# Editing a helical minibinder against UPF0102 protein CMC99_05310

The starting design is an 80-residue minibinder that lays two helices against the bacterial UPF0102 protein CMC99_05310, possibly represented here by a single domain.

Target sequence: MVLESRTQTGQLGEDLAVAHMEDLGHHVLERNWRWRRFEIDVISAQGRQLVFHEVKSRTGCDVAPDRPDLPSLGQRRRIVQAAQAYLLREGRRGRECRFDVWWVTFRDGRSPHVTHLPNAFDGVSKPPRKRNPWRALR

Starting design: SELERNIREIERELDEDLTAIERNFKKQRGEVLEALKGASGEEKAFLREVLRRVEAQFKRNVRSAKRNFREAVRAELAAQ

Co-folded model of the target and the binder:
């Protein structure tokens, strides 16, 4: 199969994470949301919350790490800014939000391991009514 | 009333979620259909399976959004 690239591995990792999201009662609103410089891997709703997901895939590990690394501080800022852009563009400013991180580790001779870090970092709660959230992005 | 306002907000959330689910489905389906135009035999088989998964996910997401709506309305009525 010619489609066993790193792109396929990343897509498979995201698919596995989404399957777990669905088992947890999420419904997926967007995958690979892009607008201008902003990117979000998966956006879902669970209950009344909007959930922004970052999905990381790794290969070549014999053992899944016990504690997956959070995105760097710079990456977290970019994800928070992207979520703010999504909320403004899609008119969802009144909805409670959280950020989740997923690690999918593909292991030789074993099934993939999925680690879910719910509410992994803080960012957006409600946009301020008096302030345009977009000002923080400039 | 406050109850009526809250129910309308839950209804708006459902409409927004369904709109997003439909838009995402059309985007994903379109990407797969475009890729199929240039695909070979093995690539076609893989892409058809991807398409099947995209369609199944759409149906699951619609059902889940509707279930979530019913649960939110029930919780609102219980809270008064």
């Amino acid at each position: 199969m010619v489609l066993e690239s790193r792109t396929q591995t990343g897509q498979l990792g995201e698919d596995l994470a989404v399957a777990h999201m669905e088992d947890l009662g999420h419904h997926v609103l967007e995958r690979n949301w892009r607008w201008r410089r902003f990117e979000i891997d998966v956006i879902s709703a669970q209950g009344r919350q909007l959930v922004f997901h970052e999905v990381k895939s790794r290969t070549g590990c014999d053992v899944a790490p016990d504690r997956p690394d959070l995105p760097s501080l710079g990456q977290r800022r970019r994800i928070v800014q992207a979520a703010q852009a999504y909320l403004l563009r899609e008119g969802r400013r009144g909805r409670e939000c959280r950020f989740d991180v997923w690690w999918v580790t593909f292991r030789d001779g074993r099934s993939p391991h999925v680690t879910h870090l719910p509410n992994a970092f803080d960012g957006v709660s409600k946009p301020p009514r008096k302030r345009n959230p977009w000002r923080a992005l400039r | 009333s406050e109850l009526e306002r809250n129910i309308r907000e839950i209804e708006r959330e459902l409409d927004e979620d369904l709109t997003a689910i439909e838009r995402n489905f059309k985007k994903q389906r379109g990407e797969v259909l475009e890729a199929l135009k240039g695909a070979s035999g093995e690539e076609k088989a893989f892409l058809r399976e991807v398409l099947r998964r995209v369609e199944a996910q759409f149906k699951r997401n619609v059902r889940s959004a509707k279930r979530n709506f019913r649960e939110a309305v029930r919780a609102e009525l219980a809270a008064q």

Both helices meet the target strand running from His27 to Arg31. On binder helix 1, Ala20 and Ile21 rest against target Leu29, flanked by salt bridges from Glu13, Asp17, Arg23 and Lys27. On helix 2, Arg60 pairs with target Glu22, and Asn61 hydrogen-bonds to the backbone of target Val28.

All structures and outcomes here are computed, and none rests on measurement. Each trial is compared with the template, the best design up to that point. Residues belong to the binder unless identified as the target's.

## Trial 1: D17E

Asp17 on helix 1 forms salt bridges with target Arg92 and Arg95, hydrogen-bonds to target His27 and touches target Leu29. What happens when D17E lengthens it by one carbon?

Predicted binding is greatly reduced, and no reliable pose emerges. Since the charge is preserved, this network probably depends on aspartate's exact reach.

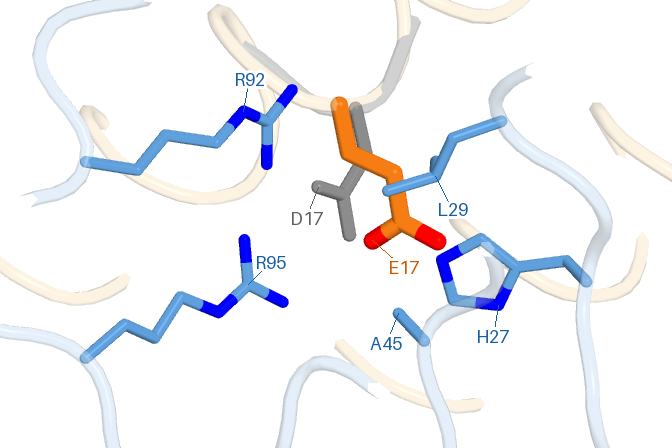
D17E overlaid on the template pose, with the old side chain gray, the new one orange, and target His27, Leu29, Arg92 and Arg95 blue. In every panel, a dashed line is a polar contact in that particular model; a bond that most other predictions lack is treated as absent in the text.

## Trial 2: N68S

Asn68 on helix 2 lies against target His27 and Gly47, hydrogen-bonding to the glycine's backbone. How does the smaller side chain of N68S fare?

It ranks higher and becomes the template. Ser68 only grazes those residues, and Glu13 stops packing against target Arg48 while keeping their salt bridge. These losses do not explain the gain.

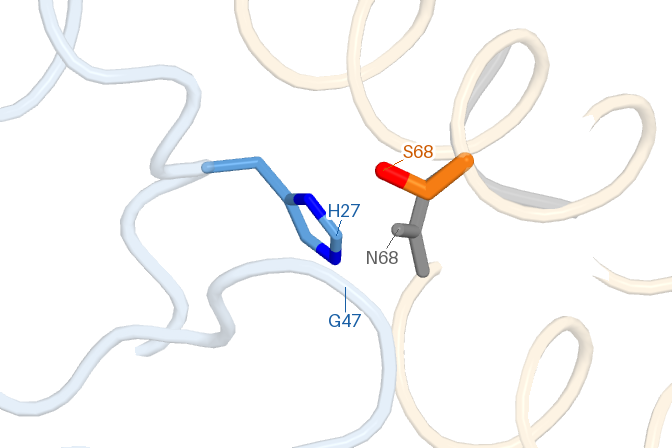
N68S beside target His27 and Gly47.

## Trial 3: Q28W

Gln28 on helix 1 just reaches target Arg31. What does a large aromatic ring, Q28W, do here?

Predicted binding is essentially unchanged, so the template stays. Trp28 lies against target Arg31 and Asn32 and hydrogen-bonds to the arginine's backbone, but the added contact brings no evident benefit.

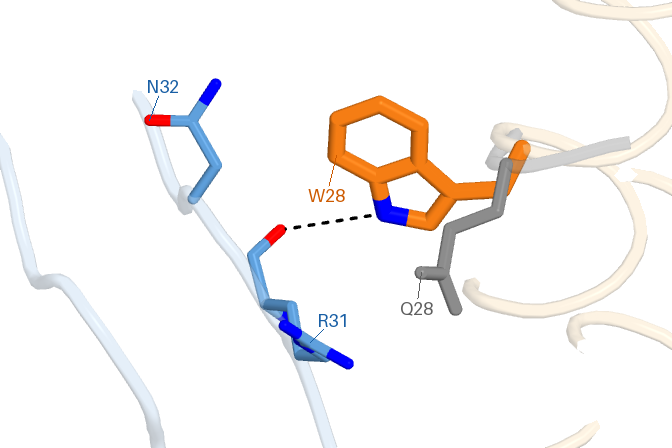
Q28W beside target Arg31 and Asn32.

## Trial 4: D17A/I21Q/Q28R

Asp17 bridges two target arginines, Ile21 now only skims target His27, Val28 and Leu29, and Gln28 brushes target Arg31. What follows from D17A/I21Q/Q28R?

The variant ranks far lower and cannot be placed with confidence. Losing the Asp17 carboxylate is a plausible cause, although the three effects cannot be separated.

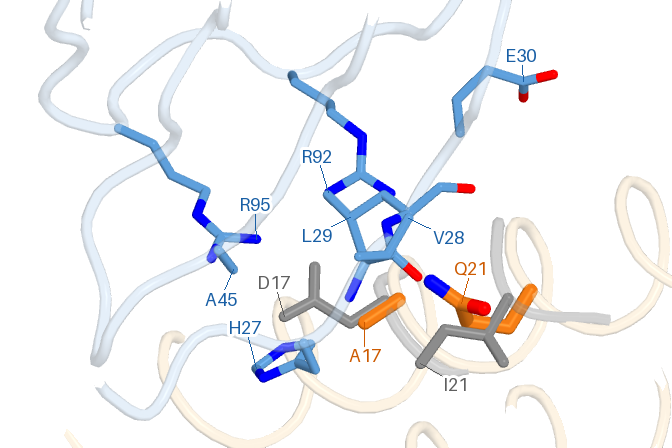
D17A and I21Q overlaid on the template pose, near target His27, Leu29, Arg92 and Arg95.

## Trial 5: E13G

Glu13 on helix 1 forms a salt bridge with target Arg48 and leans on target Arg95. What if E13G removes the side chain?

The design comes out far behind in the prediction, with its placement uncertain. Glycine gives up the charge pair and may also loosen the helix.

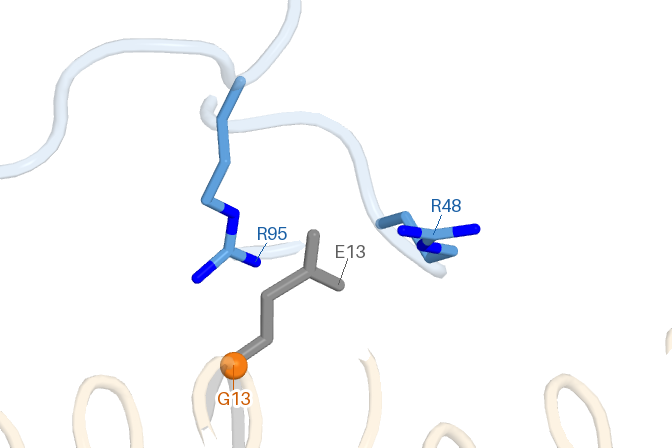
E13G overlaid on the template pose, near target Arg48 and Arg95.

## Trial 6: E13H

How does E13H compare, putting an imidazole ring where Glu13 meets target Arg48 and Arg95?

It too ranks far lower, without a dependable pose. Histidine supplies bulk but no negative charge, suggesting that the missing acid is the problem it shares with glycine.

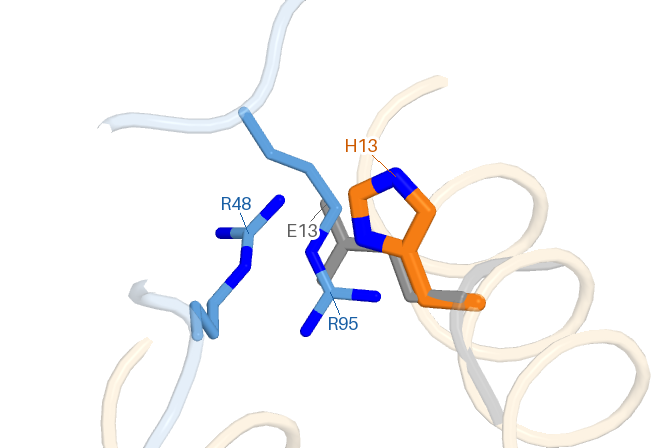
E13H overlaid on the template pose, near target Arg48 and Arg95.

## Trial 7: I21L

Ile21 on helix 1 lightly touches target His27, Val28 and Leu29. What comes of swapping it for its isomer with I21L?

Predicted binding is sharply reduced. Leu21 settles against target Leu29, but Asn24 loses its hydrogen bond to the backbone of target Arg31, and Asn61 its packing against target Val28. The different branching may nudge both helices out of alignment.

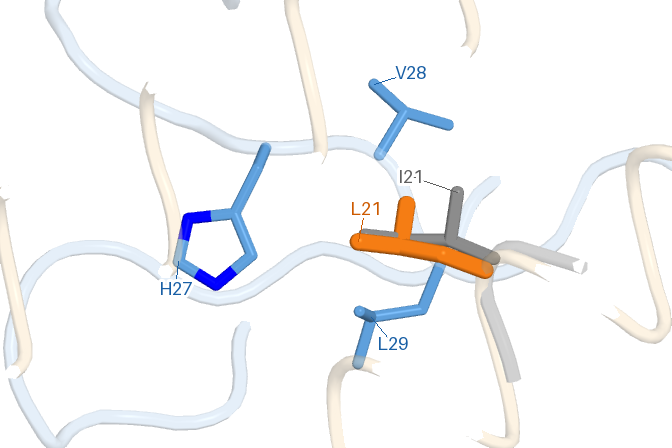
I21L beside target His27, Val28 and Leu29.

## Trial 8: D17L

D17L puts a nonpolar side chain of similar shape where Asp17 meets target His27, Leu29, Arg92 and Arg95. How does it rank?

It ranks far lower, and no convincing complex is predicted. Leucine can form neither the salt bridges nor the hydrogen bond. Taken with D17E, this suggests that charge and length both matter.

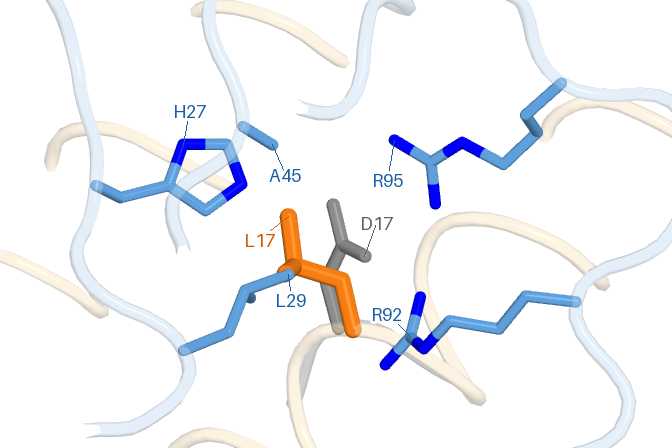
D17L overlaid on the template pose, near target His27, Leu29, Arg92 and Arg95.

## Trial 9: I10W/R23K/Q57R

On helix 1, Ile10 grazes target Arg48 and Arg23 pairs with target Glu90. On helix 2, Gln57 hydrogen-bonds to target Glu22. What is the effect of I10W/R23K/Q57R?

Predicted binding is heavily reduced, leaving the pose unresolved. Added bulk, an altered salt bridge or a positive charge near target Arg31 could each contribute.

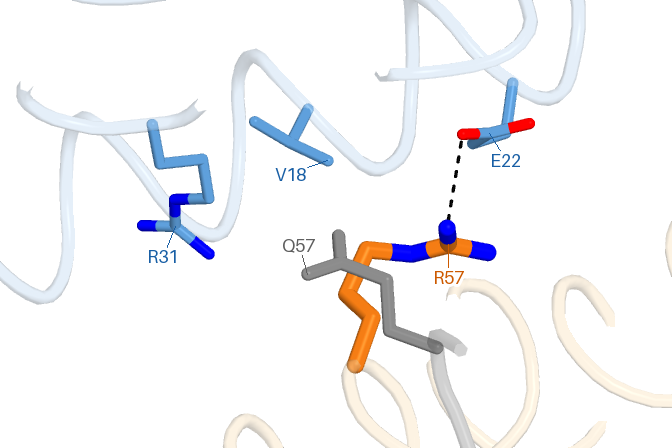
Q57R with target Val18, Glu22 and Arg31.

## Trial 10: I21H

What happens when I21H brings a polar ring to Ile21's place beside target His27, Val28 and Leu29?

The variant falls far behind in the prediction and has no reliable placement. With leucine also disfavored, the site seems to prefer isoleucine's particular shape.

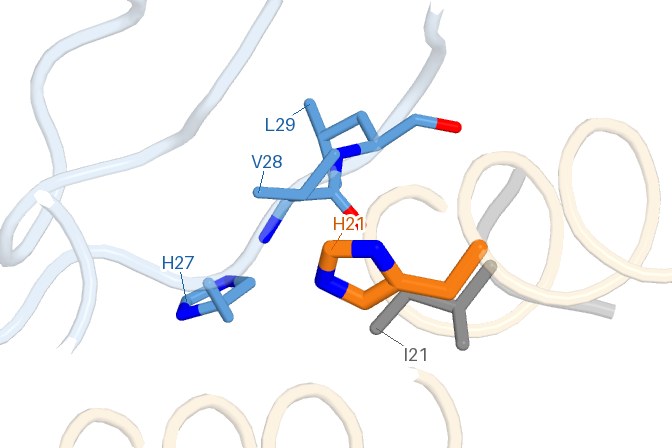
I21H overlaid on the template pose, near target His27, Val28 and Leu29.

## Trial 11: E31K

Glu31 on helix 1 has no consistent contact with the target. What does reversing its charge with E31K do?

Predicted binding is improved, and E31K joins N68S in the template. Lys31 only brushes target Asn32, while Gln28 gains a hydrogen bond to the backbone of target Arg31 and Ser64 stops packing against target His27. A better charge match with nearby target Glu4 may account for the gain.

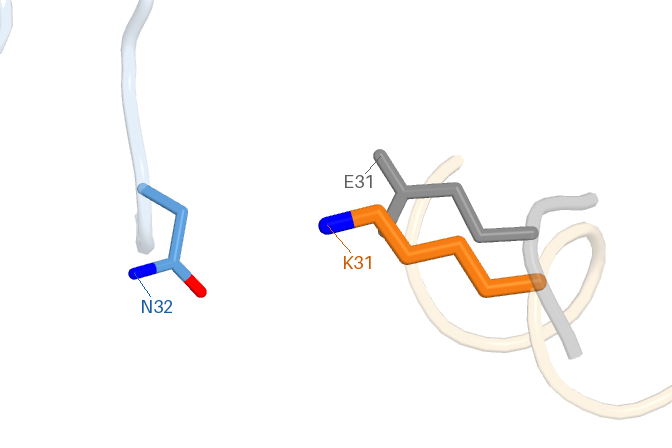
E31K beside target Asn32.

## Trial 12: N24Y/N61T/S64Y

Asn24 and Asn61, one on each helix, hydrogen-bond to the target backbone at Arg31 and Val28 respectively. Ser64 skims target Gly25, His26 and His27. How does N24Y/N61T/S64Y fare?

It ranks far lower, with no trustworthy pose. The edits may break the backbone bonds or crowd the strand with tyrosines, but none is tested alone.

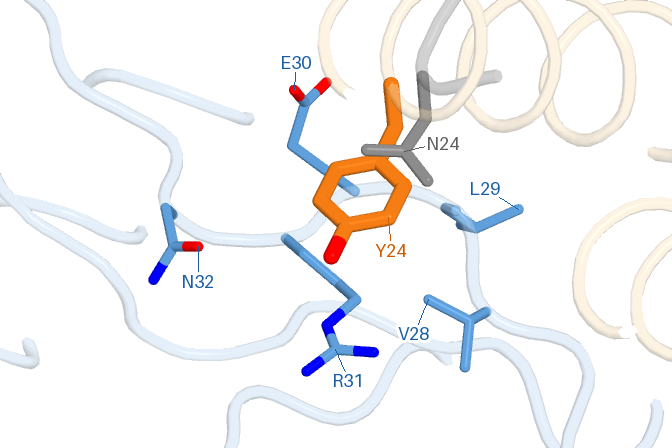
N24Y overlaid on the template pose, near target Val28 through Asn32.

## Trial 13: Q28W/F46H/Q57E

Gln28 now bonds to the backbone of target Arg31. On helix 2, Phe46 rests on target Met1, and Gln57 lightly touches target Val18, Glu22 and Arg31. What follows from Q28W/F46H/Q57E?

The combination comes out ahead in the prediction, and all three edits enter the template. Trp28 keeps the backbone bond and lies against target Leu3, Arg31 and Asn32. Glu57 forms a salt bridge with target Arg31, despite the like charge of target Glu22 nearby. His46 makes no lasting contact, and Ile21 loses packing against target His27.

The new packing and charge pair may outweigh those costs. Q28W alone is neutral on an earlier template, and no single edit can be credited here.

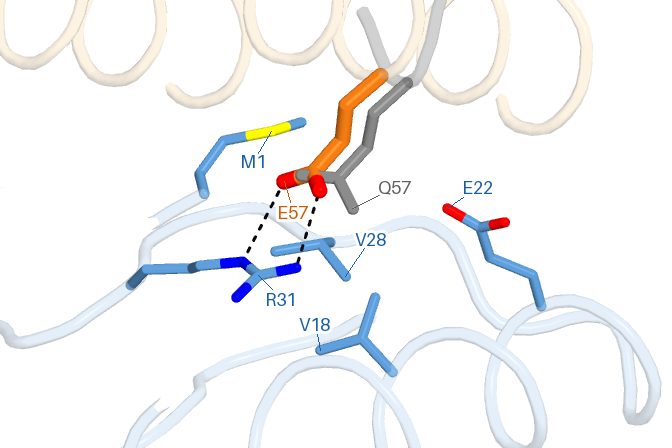
Q57E with target Val18, Glu22, Val28 and Arg31.

## Trial 14: E9A/E13D/A65K

On helix 1, Glu9 grazes target Arg48 and Glu13 pairs with it, while Ala65 on helix 2 sits against target His27. What does E9A/E13D/A65K do?

Predicted binding is greatly reduced, and the binder shifts. None of the new residues holds a steady contact, Asp17 loses its hold on target His27, and Lys27 loses its bond to the backbone of target Asn32. Aspartate may be too short at 13, or lysine too large at 65.

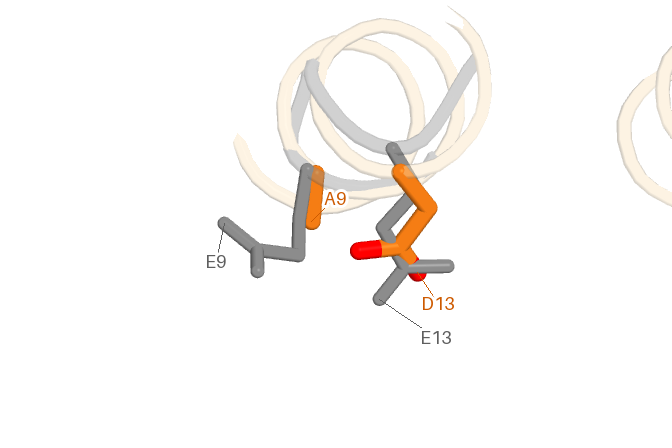
E13D and E9A, with the old binder overlaid on the new pose and no target residue near enough to draw.

## Trial 15: V50I

Val50 on helix 2 makes no regular contact with the target. What does the extra carbon of V50I change?

The design ranks about level, and the edit is not kept. Ile50 just reaches target Val2. Glu9 gains a salt bridge with target Arg48 while Trp28 loses its backbone bond to target Arg31, changes that may offset each other.

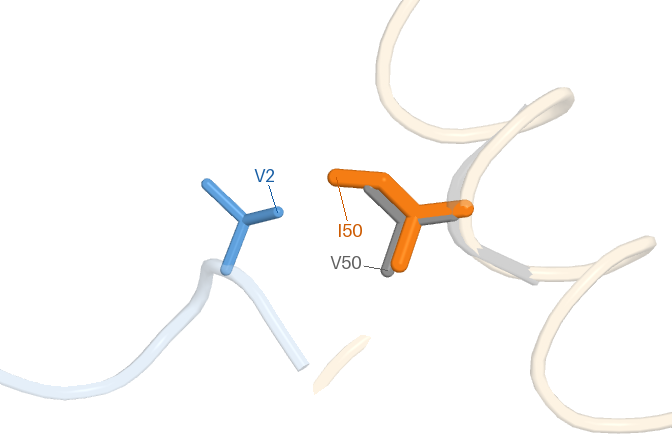
V50I beside target Val2.

## Trial 16: V32F

Val32 on helix 1 brushes target Leu3. How does the larger side chain of V32F compare?

Predicted binding is about unchanged, and the template keeps valine. Phe32 finds no stable partner on the target, so this position probably contributes little.

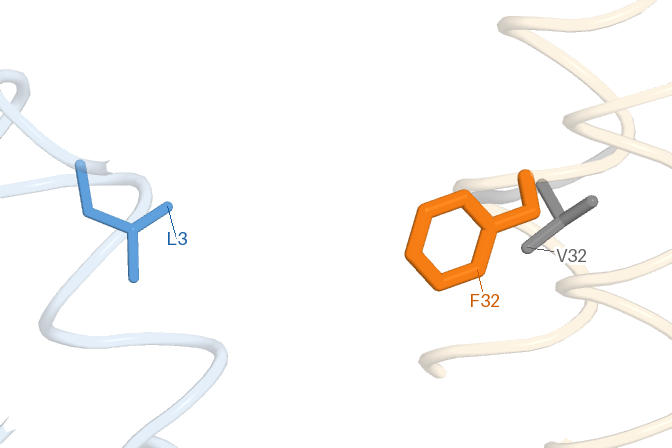
V32F near target Leu3.

## Trial 17: E9A/E13K/E16L

Glu9 and Glu13 face target Arg48. Glu16, also on helix 1, pairs with target Arg95 and makes a backbone hydrogen bond to target Arg92. What results from E9A/E13K/E16L?

The variant ranks far lower and lacks a credible pose. Removing three acids and adding a lysine probably spoils the charge match with these arginines, consistent with the other losses at position 13.

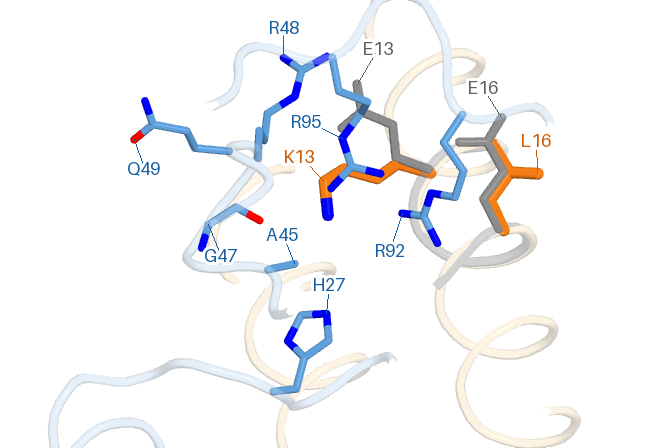
E13K and E16L overlaid on the template pose, near target Arg48, Arg92 and Arg95.

## Trial 18: W28E

Trp28 lies against target Leu3, Arg31 and Asn32 and bonds to the arginine's backbone. What happens with the acid of W28E?

The design comes out far behind in the prediction, with no well-defined pose. Glutamine and tryptophan side chains can both donate a hydrogen bond, whereas glutamate cannot, and it may also be repelled by target Glu4.

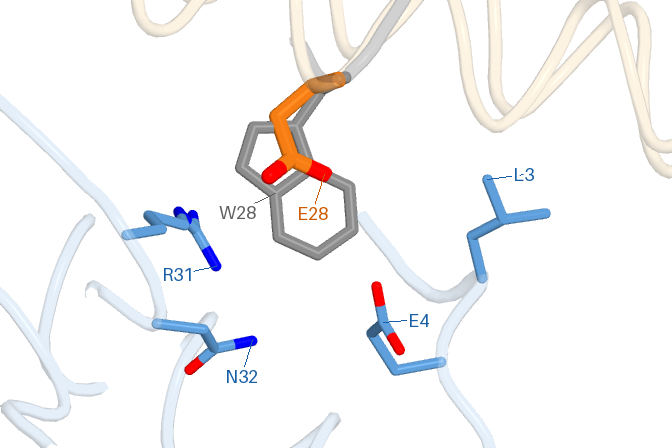
W28E overlaid on the template pose, near target Leu3, Glu4, Arg31 and Asn32.

## The final design and what the target wants

The best design is the template from trial 13, carrying Q28W/E31K/F46H/Q57E/N68S. It ranks far higher than the start, and its confidently predicted interface includes a salt bridge from Lys31 to target Glu4.

Final design: SELERNIREIERELDEDLTAIERNFKKWRGKVLEALKGASGEEKAHLREVLRRVEAEFKRNVRSAKRSFREAVRAELAAQ

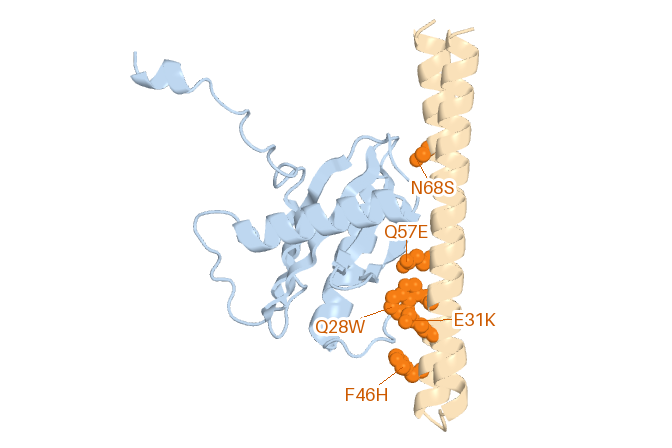
The final complex, with the target pale blue, the binder pale orange and side chains that differ from the start as orange spheres.

The predictions favor acids facing target Arg48, Arg92 and Arg95, most clearly Glu13 and Asp17, with isoleucine at 21 against target Leu29. They also favor lysine over glutamate at 31 and, apparently, a hydrogen-bond donor at 28. Support for acidic Glu16 and Glu57, backbone-binding Asn24 and Asn61, and small Ala65 is less direct, coming from contacts and combined edits.

Serine is preferred to asparagine at 68, while peripheral positions 32 and 50 accept the larger side chains tried without benefit. The changes to avoid, by these predictions, are removing the acid at 13 or 17, adding one at 28, and reshaping 17 or 21, even by swaps as modest as D17E and I21L.